# Designing a minibinder against a Janibacter melonis protein

The target was the Janibacter melonis protein annotated as "polyketide cyclase / dehydrase and lipid transport".

Target sequence: MRVGRVDVVDDTFVRGAAEDVRAALDARGLPDPGATGWPRGCGVGEVEDRGPKGVRWVSTGRLVGSMEIWLEPVPGGTLVHHYVRGTGRHPWRSPATLARDHTVGWKRLVHEVKDEIEGRAQSAG

Starting binder: PLTPEQSEFVAEQLSVYARQIRRRGLRSPRVIRAYEALREVLVSGEGTPEDFDAAEDRLYEAMDQ

Structure prediction before any mutation:
Amino acid sequence: MRVGRVDVVDDTFVRGAAEDVRAALDARGLPDPGATGWPRGCGVGEVEDRGPKGVRWVSTGRLVGSMEIWLEPVPGGTLVHHYVRGTGRHPWRSPATLARDHTVGWKRLVHEVKDEIEGRAQSAG
Amino acid sequence: PLTPEQSEFVAEQLSVYARQIRRRGLRSPRVIRAYEALREVLVSGEGTPEDFDAAEDRLYEAMDQ
């Protein structure tokens, strides 16, 4: 069993309002890994819903600890932050690999949100 | 055979998948078969990392209906 600390810090700029970003994340079922398969192999414990500011939750499964999506309004849009602070557990994958794969999955998901929102803004007209 | 630590991991992982299936009301034969296949890989303790990853992929693919 491979066990160790996992720390993820990620940010992504989206040219859109925080409430629109939040709605797009909600439509994908976050923080529940439902249709997206992200966070992979993780369960959702206690959830702190912060409305347009984002969501924090307790993660269980292969990544145990806290996860957060924080939506920071900035000039021109929203800076979307993702944090994981916890412990990785896996029979074959190192904590570093779990963190990297988690971040790759997040980046794919948040860029889908980014493309959706920014494409919507370009088409509105 | 699974060590106590491995058994705890397996129990937790199966709980994660089962809860996801239940929350989304996924009752299709494809999802059920994928879950059972993944359960077999994990409970046996004899699968390869590739076996586990593949079974997990199939479950997520089935749930993405």
């Amino acid at each position: 069993m491979r066990v160790g600390r996992v720390d993820v810090v990620d940010d992504t700029f989206v040219r859109g309002a925080a409430e629109d970003v939040r709605a797009a994340l909600d439509a994908r079922g976050l923080p529940d890994p439902g249709a997206t398969g992200w966070p992979r192999g993780c369960g959702v414990g206690e959830v702190e819903d912060r409305g347009p500011k984002g969501v924090r939750w307790v993660s269980t499964g292969r990544l145990v600890g806290s996860m957060e999506i924080w939506l920071e309004p900035v000039p021109g849009g929203t800076l979307v932050h993702h944090y994981v602070r916890g412990t990785g557990r896996h029979p074959w994958r190192s904590p570093a690999t779990l963190a990297r794969d988690h971040t790759v999955g997040w980046k794919r998901l948040v860029h889908e949100v980014k493309d959706e929102i920014e494409g919507r803004a370009q088409s509105a007209g | 055979p699974l060590t106590p630590e491995q058994s705890e991991f397996v129990a937790e992982q199966l709980s994660v998948y089962a809860r996801q299936i239940r929350r989304r009301g996924l009752r299709s034969p494809r999802v059920i078969r994928a879950y059972e296949a993944l359960r077999e890989v994990l409970v046996s303790g004899e699968g390869t990392p590739e076996d586990f990853d593949a079974a997990e992929d199939r479950l997520y693919e089935a749930m993405d209906q």

Nothing was measured in the laboratory: every structure and every effect on binding was a model's prediction.

## The binder's helices

Step 1 introduced F9Y+P49L+D57Q+Y60D, and the model found binding less likely than for the starting design. The mutations added a hydroxyl to a ring in helix 1 and, in helix 3, replaced a proline, neutralized one acid and put another in place of a tyrosine. Neither design could be placed reliably on the target, so contacts offered no explanation.

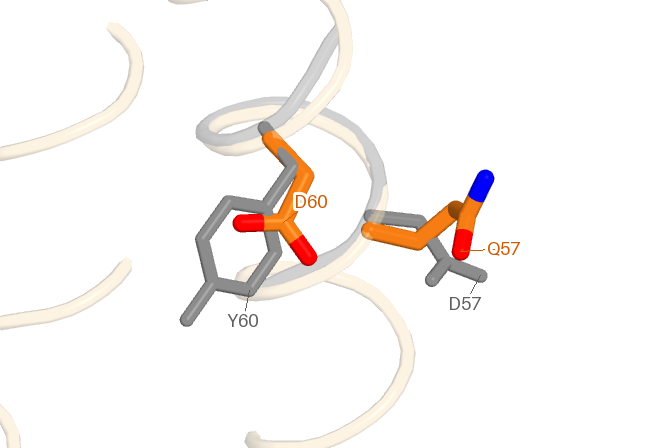
Y60D and D57Q, with the old binder laid onto the new pose, old side chains gray and new ones orange; target residues, blue in close-ups, are too distant to appear. In every panel, a dashed line is a polar contact in that particular model; some don't hold up in repeat predictions, and the text doesn't count them.

Step 2, F9L+V16N, also made the starting design less likely to bind, by the model. Helix 1 lost an aromatic ring and traded a hydrophobic valine for a polar amide. The binder's placement stayed uncertain.

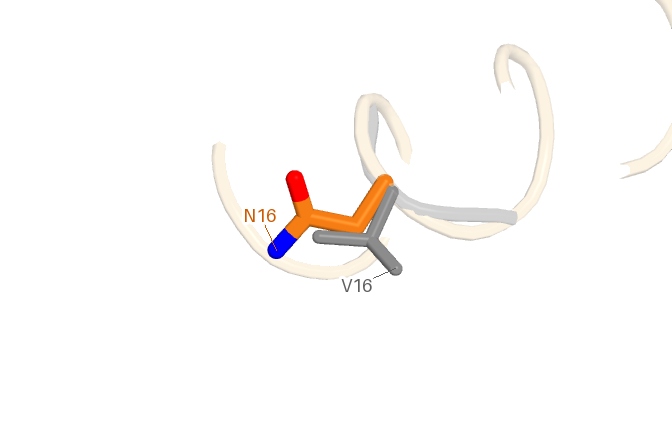
V16N, with the old binder laid onto the new pose and no target residue near enough to draw.

Step 3 tried E5D+V16S, and predicted binding was again less likely. Both helix 1 side chains became shorter, and position 16 turned polar. With no dependable complex, the cause remained open.

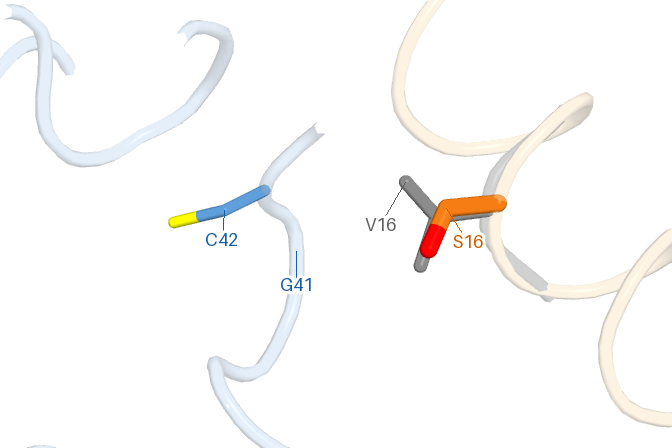
V16S near target Gly41 and Cys42, with the old binder laid onto the new pose.

Step 4, Q6E+V16I+P29E+D64N, gave a design more likely to bind, according to the model. A defined complex now emerged, with binder Ile16 resting against target Cys42 and Gly43. Binder Glu6 grazed target Met1, Pro91 and Trp92, binder Asn64 brushed target Ala35, and Glu29 in binder helix 2 made no lasting contact. The larger hydrophobic isoleucine may have helped seat helix 1, but no mutation was isolated. All four were carried forward in the best design so far.

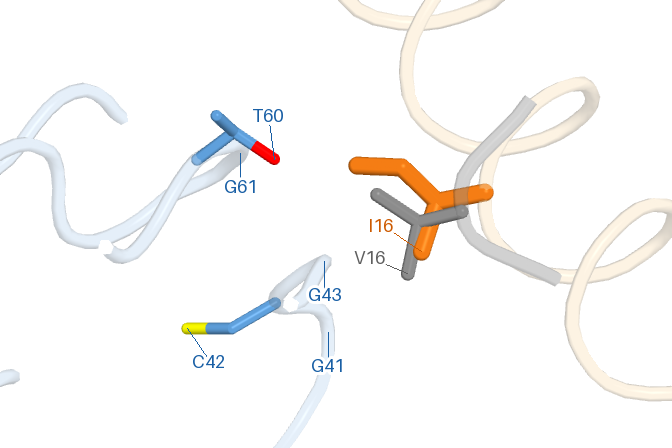
V16I beside target Gly41, Cys42, Gly43, Thr60 and Gly61.

## Helix 3 and the target's arginines

In step 5, E56Y alone left the binder less likely to bind in the model. Binder Glu56 had lain against target Arg40 and formed salt bridges with both Arg40 and Arg62. With tyrosine there, the complex became uncertain, probably because a bulky, neutral ring could not replace a carboxylate between two positive charges.

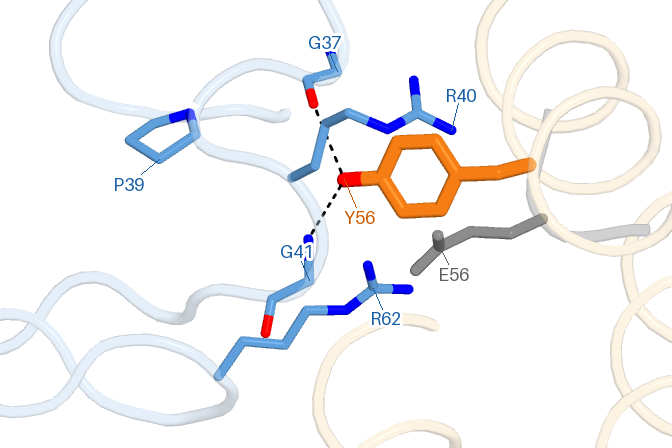
E56Y among target Gly37, Pro39, Arg40, Gly41 and Arg62.

Step 6 paired E5D+E56K, which the model also judged less likely to bind. Binder Glu5, which had touched target Met1, was shortened, and a positive lysine replaced the acid that had bridged the target's arginines. Repulsion was a plausible reason why no reliable placement remained.

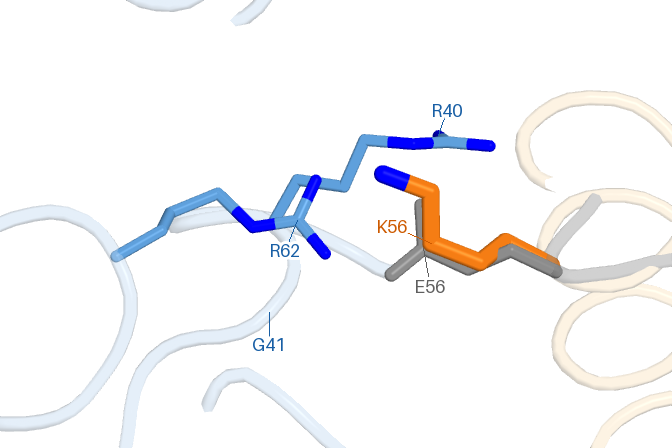
E56K with target Arg40, Gly41 and Arg62, the variant laid onto the earlier design's pose.

## Along helix 1

Step 7 made the single mutation E12R, and binding became less likely by the model. Binder Glu12 had only grazed target Gly61, too little contact to explain why the complex lost definition. The new positive charge may have been unwelcome near target Arg89.

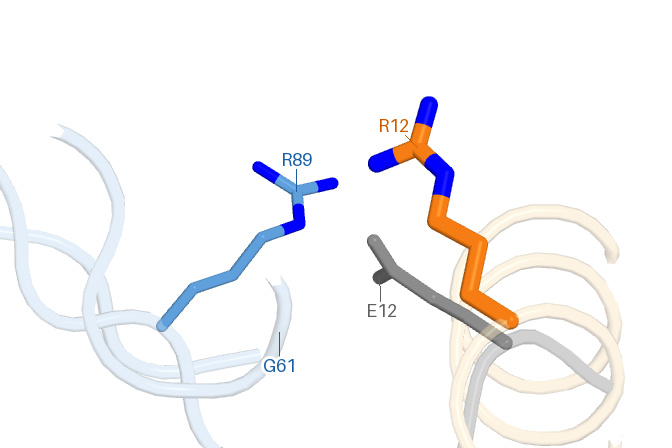
E12R near target Gly61 and Arg89.

Step 8 combined F9L+E12D+I16H+Y60E and was predicted to be far less likely to bind. Binder Phe9 had nestled against target Met1, His90 and Pro91, while binder Tyr60 had covered target Gly37 and hydrogen-bonded to the target's Gly41 backbone. Both rings were removed, the acid at position 12 was shortened, and a more polar histidine replaced binder Ile16. Lost nonpolar contact may explain why the variant had no settled position.

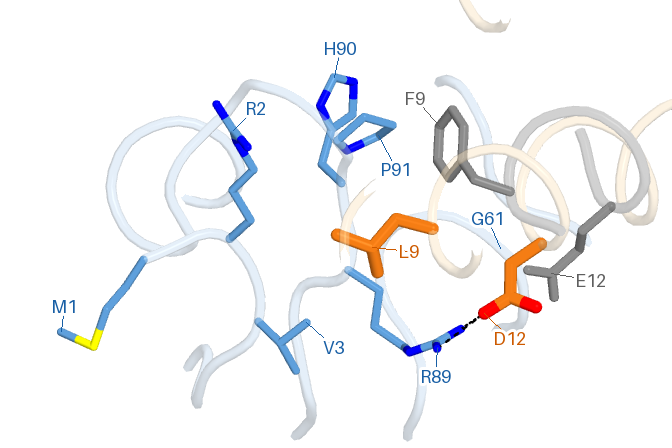
F9L and E12D with target Met1, Gly61, Arg89, His90 and Pro91.

With E6N+Q13R in step 9, the model again found binding far less likely. Binder Glu6 had made only light contacts, but binder Gln13 had fitted against target Gly41 and hydrogen-bonded to its backbone. The variant could not be placed with confidence, perhaps because a longer, positive arginine suited that spot near target Arg62 poorly.

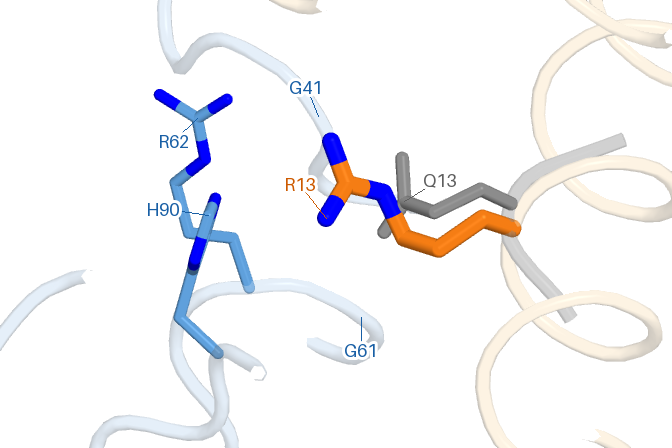
Q13R among target Gly41, Gly61, Arg62 and His90.

Step 10, Y17R+E56V, likewise made predicted binding far less likely. Target Arg62 had received a hydrogen bond from binder Tyr17 and a salt bridge from binder Glu56. Replacing both partners, one with a like charge, probably contributed to the loss of a defined complex.

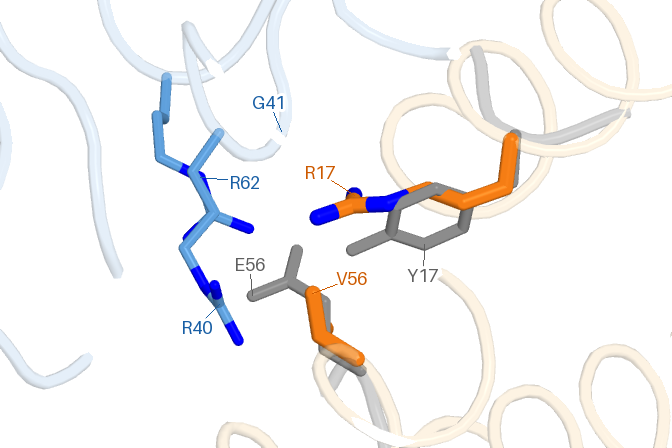
E56V and Y17R with target Arg40, Gly41 and Arg62, the variant laid onto the earlier design's pose.

Step 11 tested E5D alone, and the design was more likely to bind, by the model. The shorter acid kept only a glancing contact with target Met1. Meanwhile binder Glu6 settled against target Pro91 and Trp92, and binder Phe9 reached target Arg62. Binder Ile16, Phe52 and Met63 lost contact with target Gly43, His90 and Gly34, respectively. These mixed changes did not clearly explain the gain, but this became the best design so far.

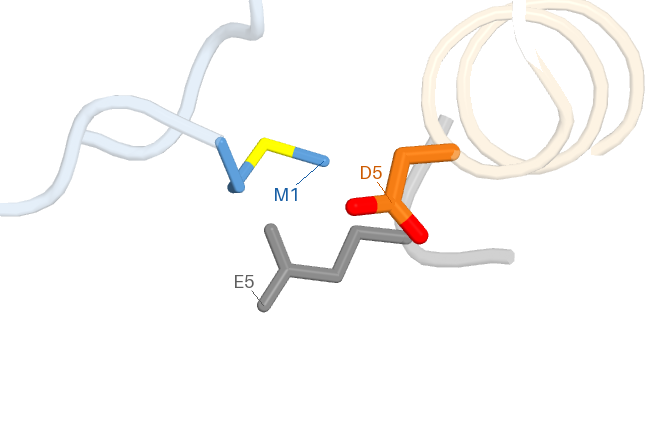
E5D beside target Met1.

Step 12 brought F9L+E56N, for which modelled binding was far less likely. Leucine lacked the flat ring that had met target Met1, Arg62, His90 and Pro91, and asparagine lacked the charge to pair with target Arg40 and Arg62. Either loss could have left the placement uncertain.

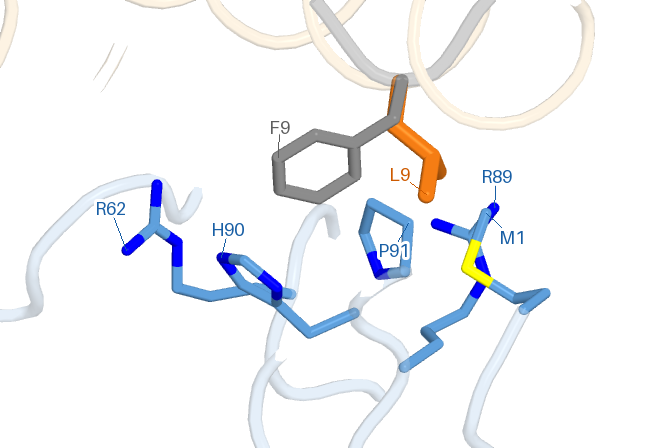
F9L with target Met1, Arg62, Arg89, His90 and Pro91, the variant laid onto the earlier design's pose.

In step 13, D5E+F9S+E12V+F52K produced a design the model considered far less likely to bind. The binder gave up its Phe9 ring, a salt bridge that its Glu12 had by now formed with target Arg89, and the contact of its Phe52 with target Trp92. It adopted a different arrangement, in which none of the new residues held a steady contact.

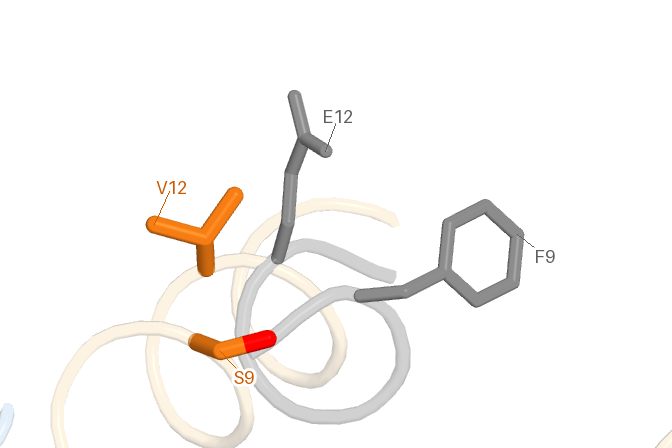
F9S and E12V, with the old binder laid onto the new pose and no target residue near enough to draw.

## Around target Trp92 and Arg62

Step 14, S15D+P49I, made binding far more likely in the model. In binder helix 3, Pro49 had touched target Trp92, whereas Ile49 lay against target Arg93. Binder position 15 had no persistent contact before or after. Elsewhere, binder Asp5 closed on target Met1 and hydrogen-bonded to its backbone, binder Glu6 gained a hydrogen bond to target Trp92, and binder Ile16 lost contact with target Gly41.

Isoleucine may have fitted this edge better, or the added negative charge may have suited the arginine-rich site. The two effects were not separated, and both mutations entered the best design so far.

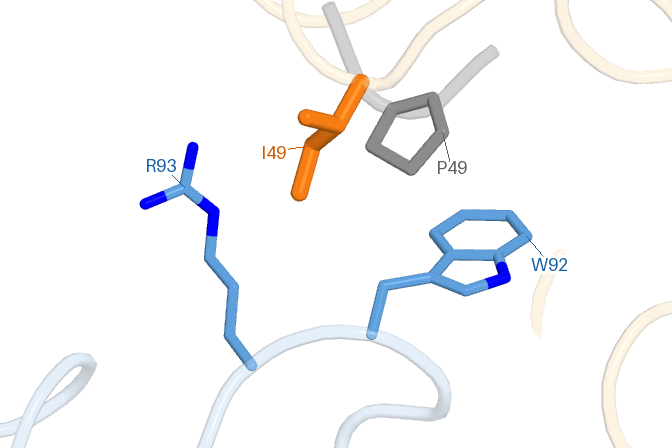
P49I beside target Trp92 and Arg93, with the old binder laid onto the new pose.

After E6H+Q13N in step 15, the binder was far less likely to bind, by the model. Binder His6 only skimmed target Trp92, without glutamate's hydrogen bond. Binder Gln13 had hydrogen-bonded to the target's Gly41 backbone and Arg62, but Asn13 scarcely reached Arg62. Asparagine offered the same amide on a shorter chain, suggesting that reach mattered. Binder Asp5 and Tyr17 also lost hydrogen bonds.

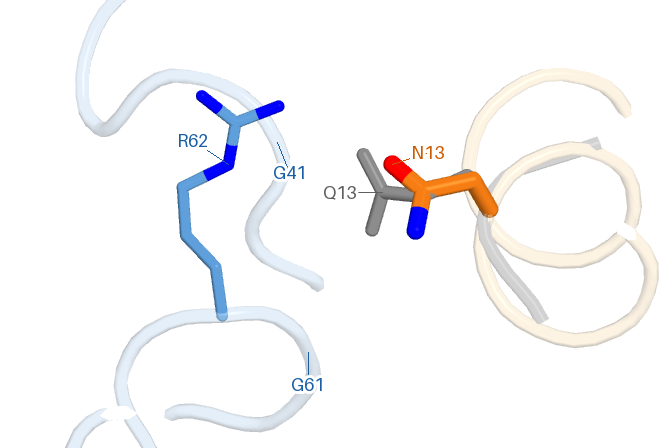
Q13N near target Gly41, Gly61 and Arg62.

Step 16 tried F9A+F52E, and predicted binding was less likely. Binder Phe9 had spanned target Arg62, His90, Pro91 and Trp92, whereas alanine touched only target Met1. Binder position 52 traded its contact with target Trp92 for salt bridges to target Arg62 and Arg93 and a hydrogen bond to target His90. These polar gains apparently did not repay the loss of both rings.

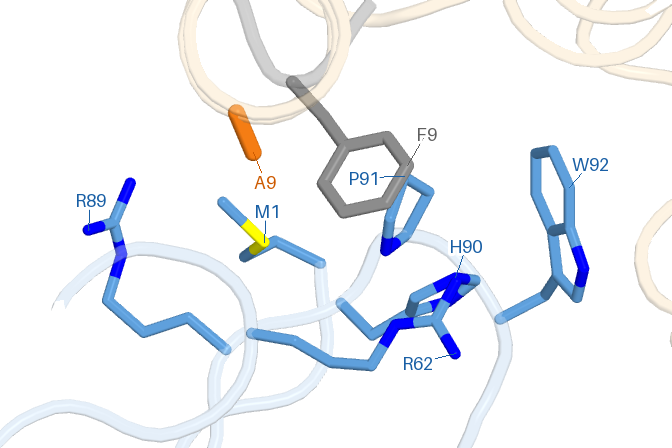
F9A with target Met1, Arg62, Arg89, His90, Pro91 and Trp92.

For step 17, E56W+M63L, the model made binding far less likely. Binder Trp56 leaned on target Trp92 instead of bridging the arginines, and binder Leu63 barely reached target Gly34, where methionine had rested. The binder shifted, and its Asp5 and Glu6 lost their hydrogen bonds. As in step 5, a ring seemed a poor substitute for the acid.

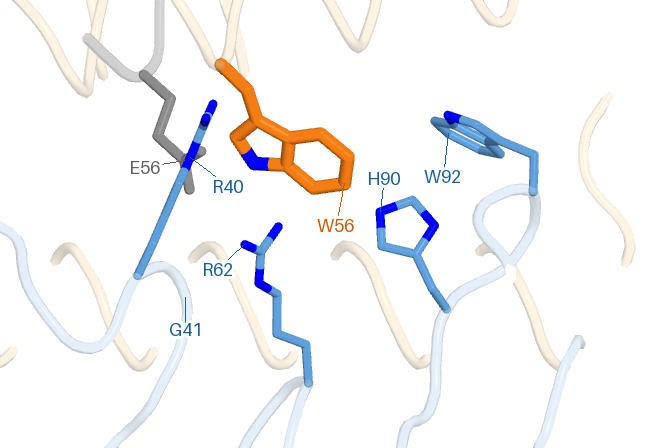
E56W among target Arg40, Gly41, Arg62, His90 and Trp92.

Step 18 joined Q13N+F52Y+E56N+Y60K, and this design too was computed to be far less likely to bind. It sat differently on the target, with none of the mutated residues steadily engaged. Binder Gln13 and Tyr60 had both hydrogen-bonded to the target's Gly41 backbone. Losing those bonds and the salt bridges of binder Glu56, while adding lysine where target Arg40 had been a neighbor, plausibly displaced it.

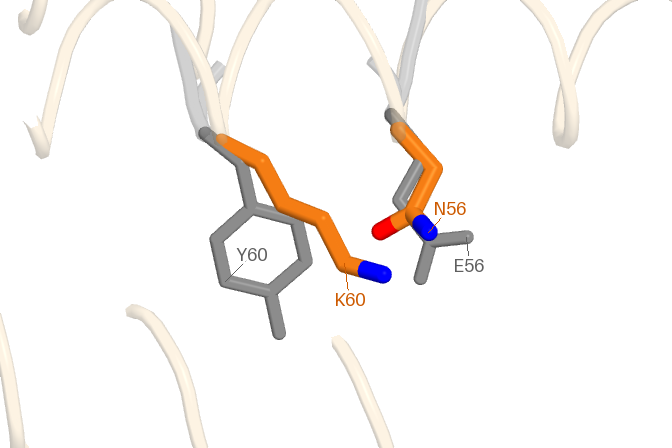
Y60K and E56N, with the old binder laid onto the new pose and no target residue near enough to draw.

## Helix 1 and the target's backbone

Step 19, D5E+Q20N, yielded a design more likely to bind, by the model. The restored binder Glu5 held target Met1 as aspartate had. Binder Asn20 kept glutamine's contact with target Pro33 and its hydrogen bond to the target's Cys42 backbone, but no longer touched target Gly34. Binder Tyr17 moved its hydrogen bond from target Arg62 to the Gly41 backbone, binder Asp53 replaced Glu6 as the hydrogen-bond partner of target Trp92, and binder Arg24 lost its bond to the target's Gly34 backbone.

The shorter amide may have allowed this resettling, although it was not tested alone. Both mutations were kept.

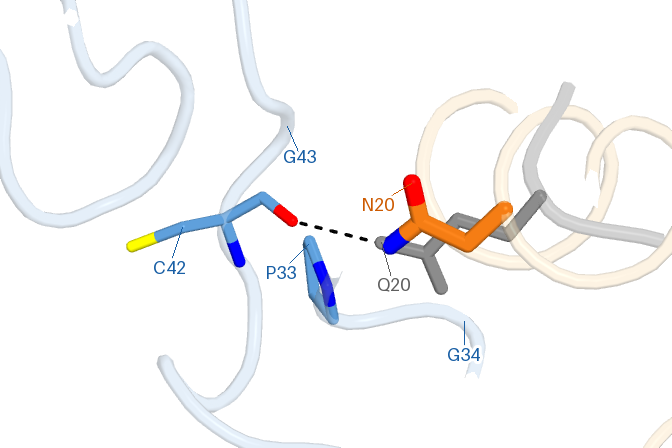
Q20N beside target Pro33, Gly34, Cys42 and Gly43.

## The whole interface

The design from step 19 was the best overall. It differed from the start by Q6E+S15D+V16I+Q20N+P29E+P49I+D64N, had a confidently modelled interface, and was predicted to be far more likely to bind.

Final binder: PLTPEESEFVAEQLDIYARNIRRRGLRSERVIRAYEALREVLVSGEGTIEDFDAAEDRLYEAMNQ

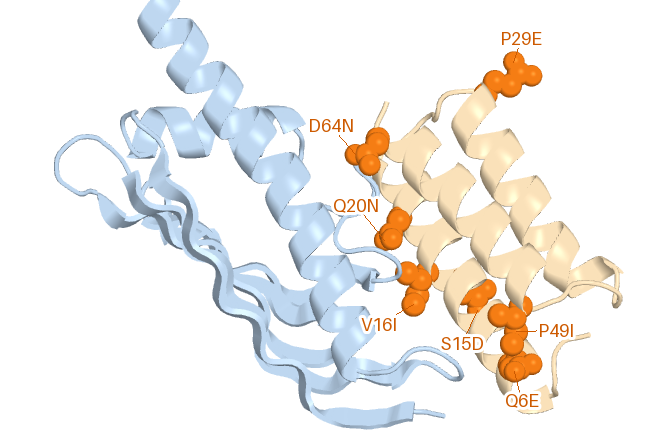
The final complex, with the target pale blue, the binder pale orange and side chains that differ from the start as orange spheres.

The predictions favored acids facing this target's arginines. Binder Glu56 bridged target Arg40 and Arg62, while binder Glu12, Asp53 and Asp57 paired with target Arg89, Arg93 and Arg40, respectively. Of these acids, Glu56 and Glu12 had the support of single mutations. Positive charge had a place opposite an acid, where binder Arg23 met target Asp32.

They also favored aromatic and hydrophobic side chains: binder Phe9 against target Met1 and His90 to Trp92, binder Ile49 and Phe52 on target Trp92, binder Ile16 on target Cys42, and binder Tyr60 and Met63 over target Gly37. Binder Gln13, Tyr17 and Asn20 supplied hydrogen bonds to the target's backbone at Gly41 and Cys42, and either acid at binder position 5 could engage target Met1.

The changes to avoid, by these predictions, were neutral or positive residues at binder position 56, arginine at 12, 13 or 17, a shorter amide at 13, and loss of the rings at 9, 52 or 60. Most of these were tried only in combination, so their individual costs remained inferences.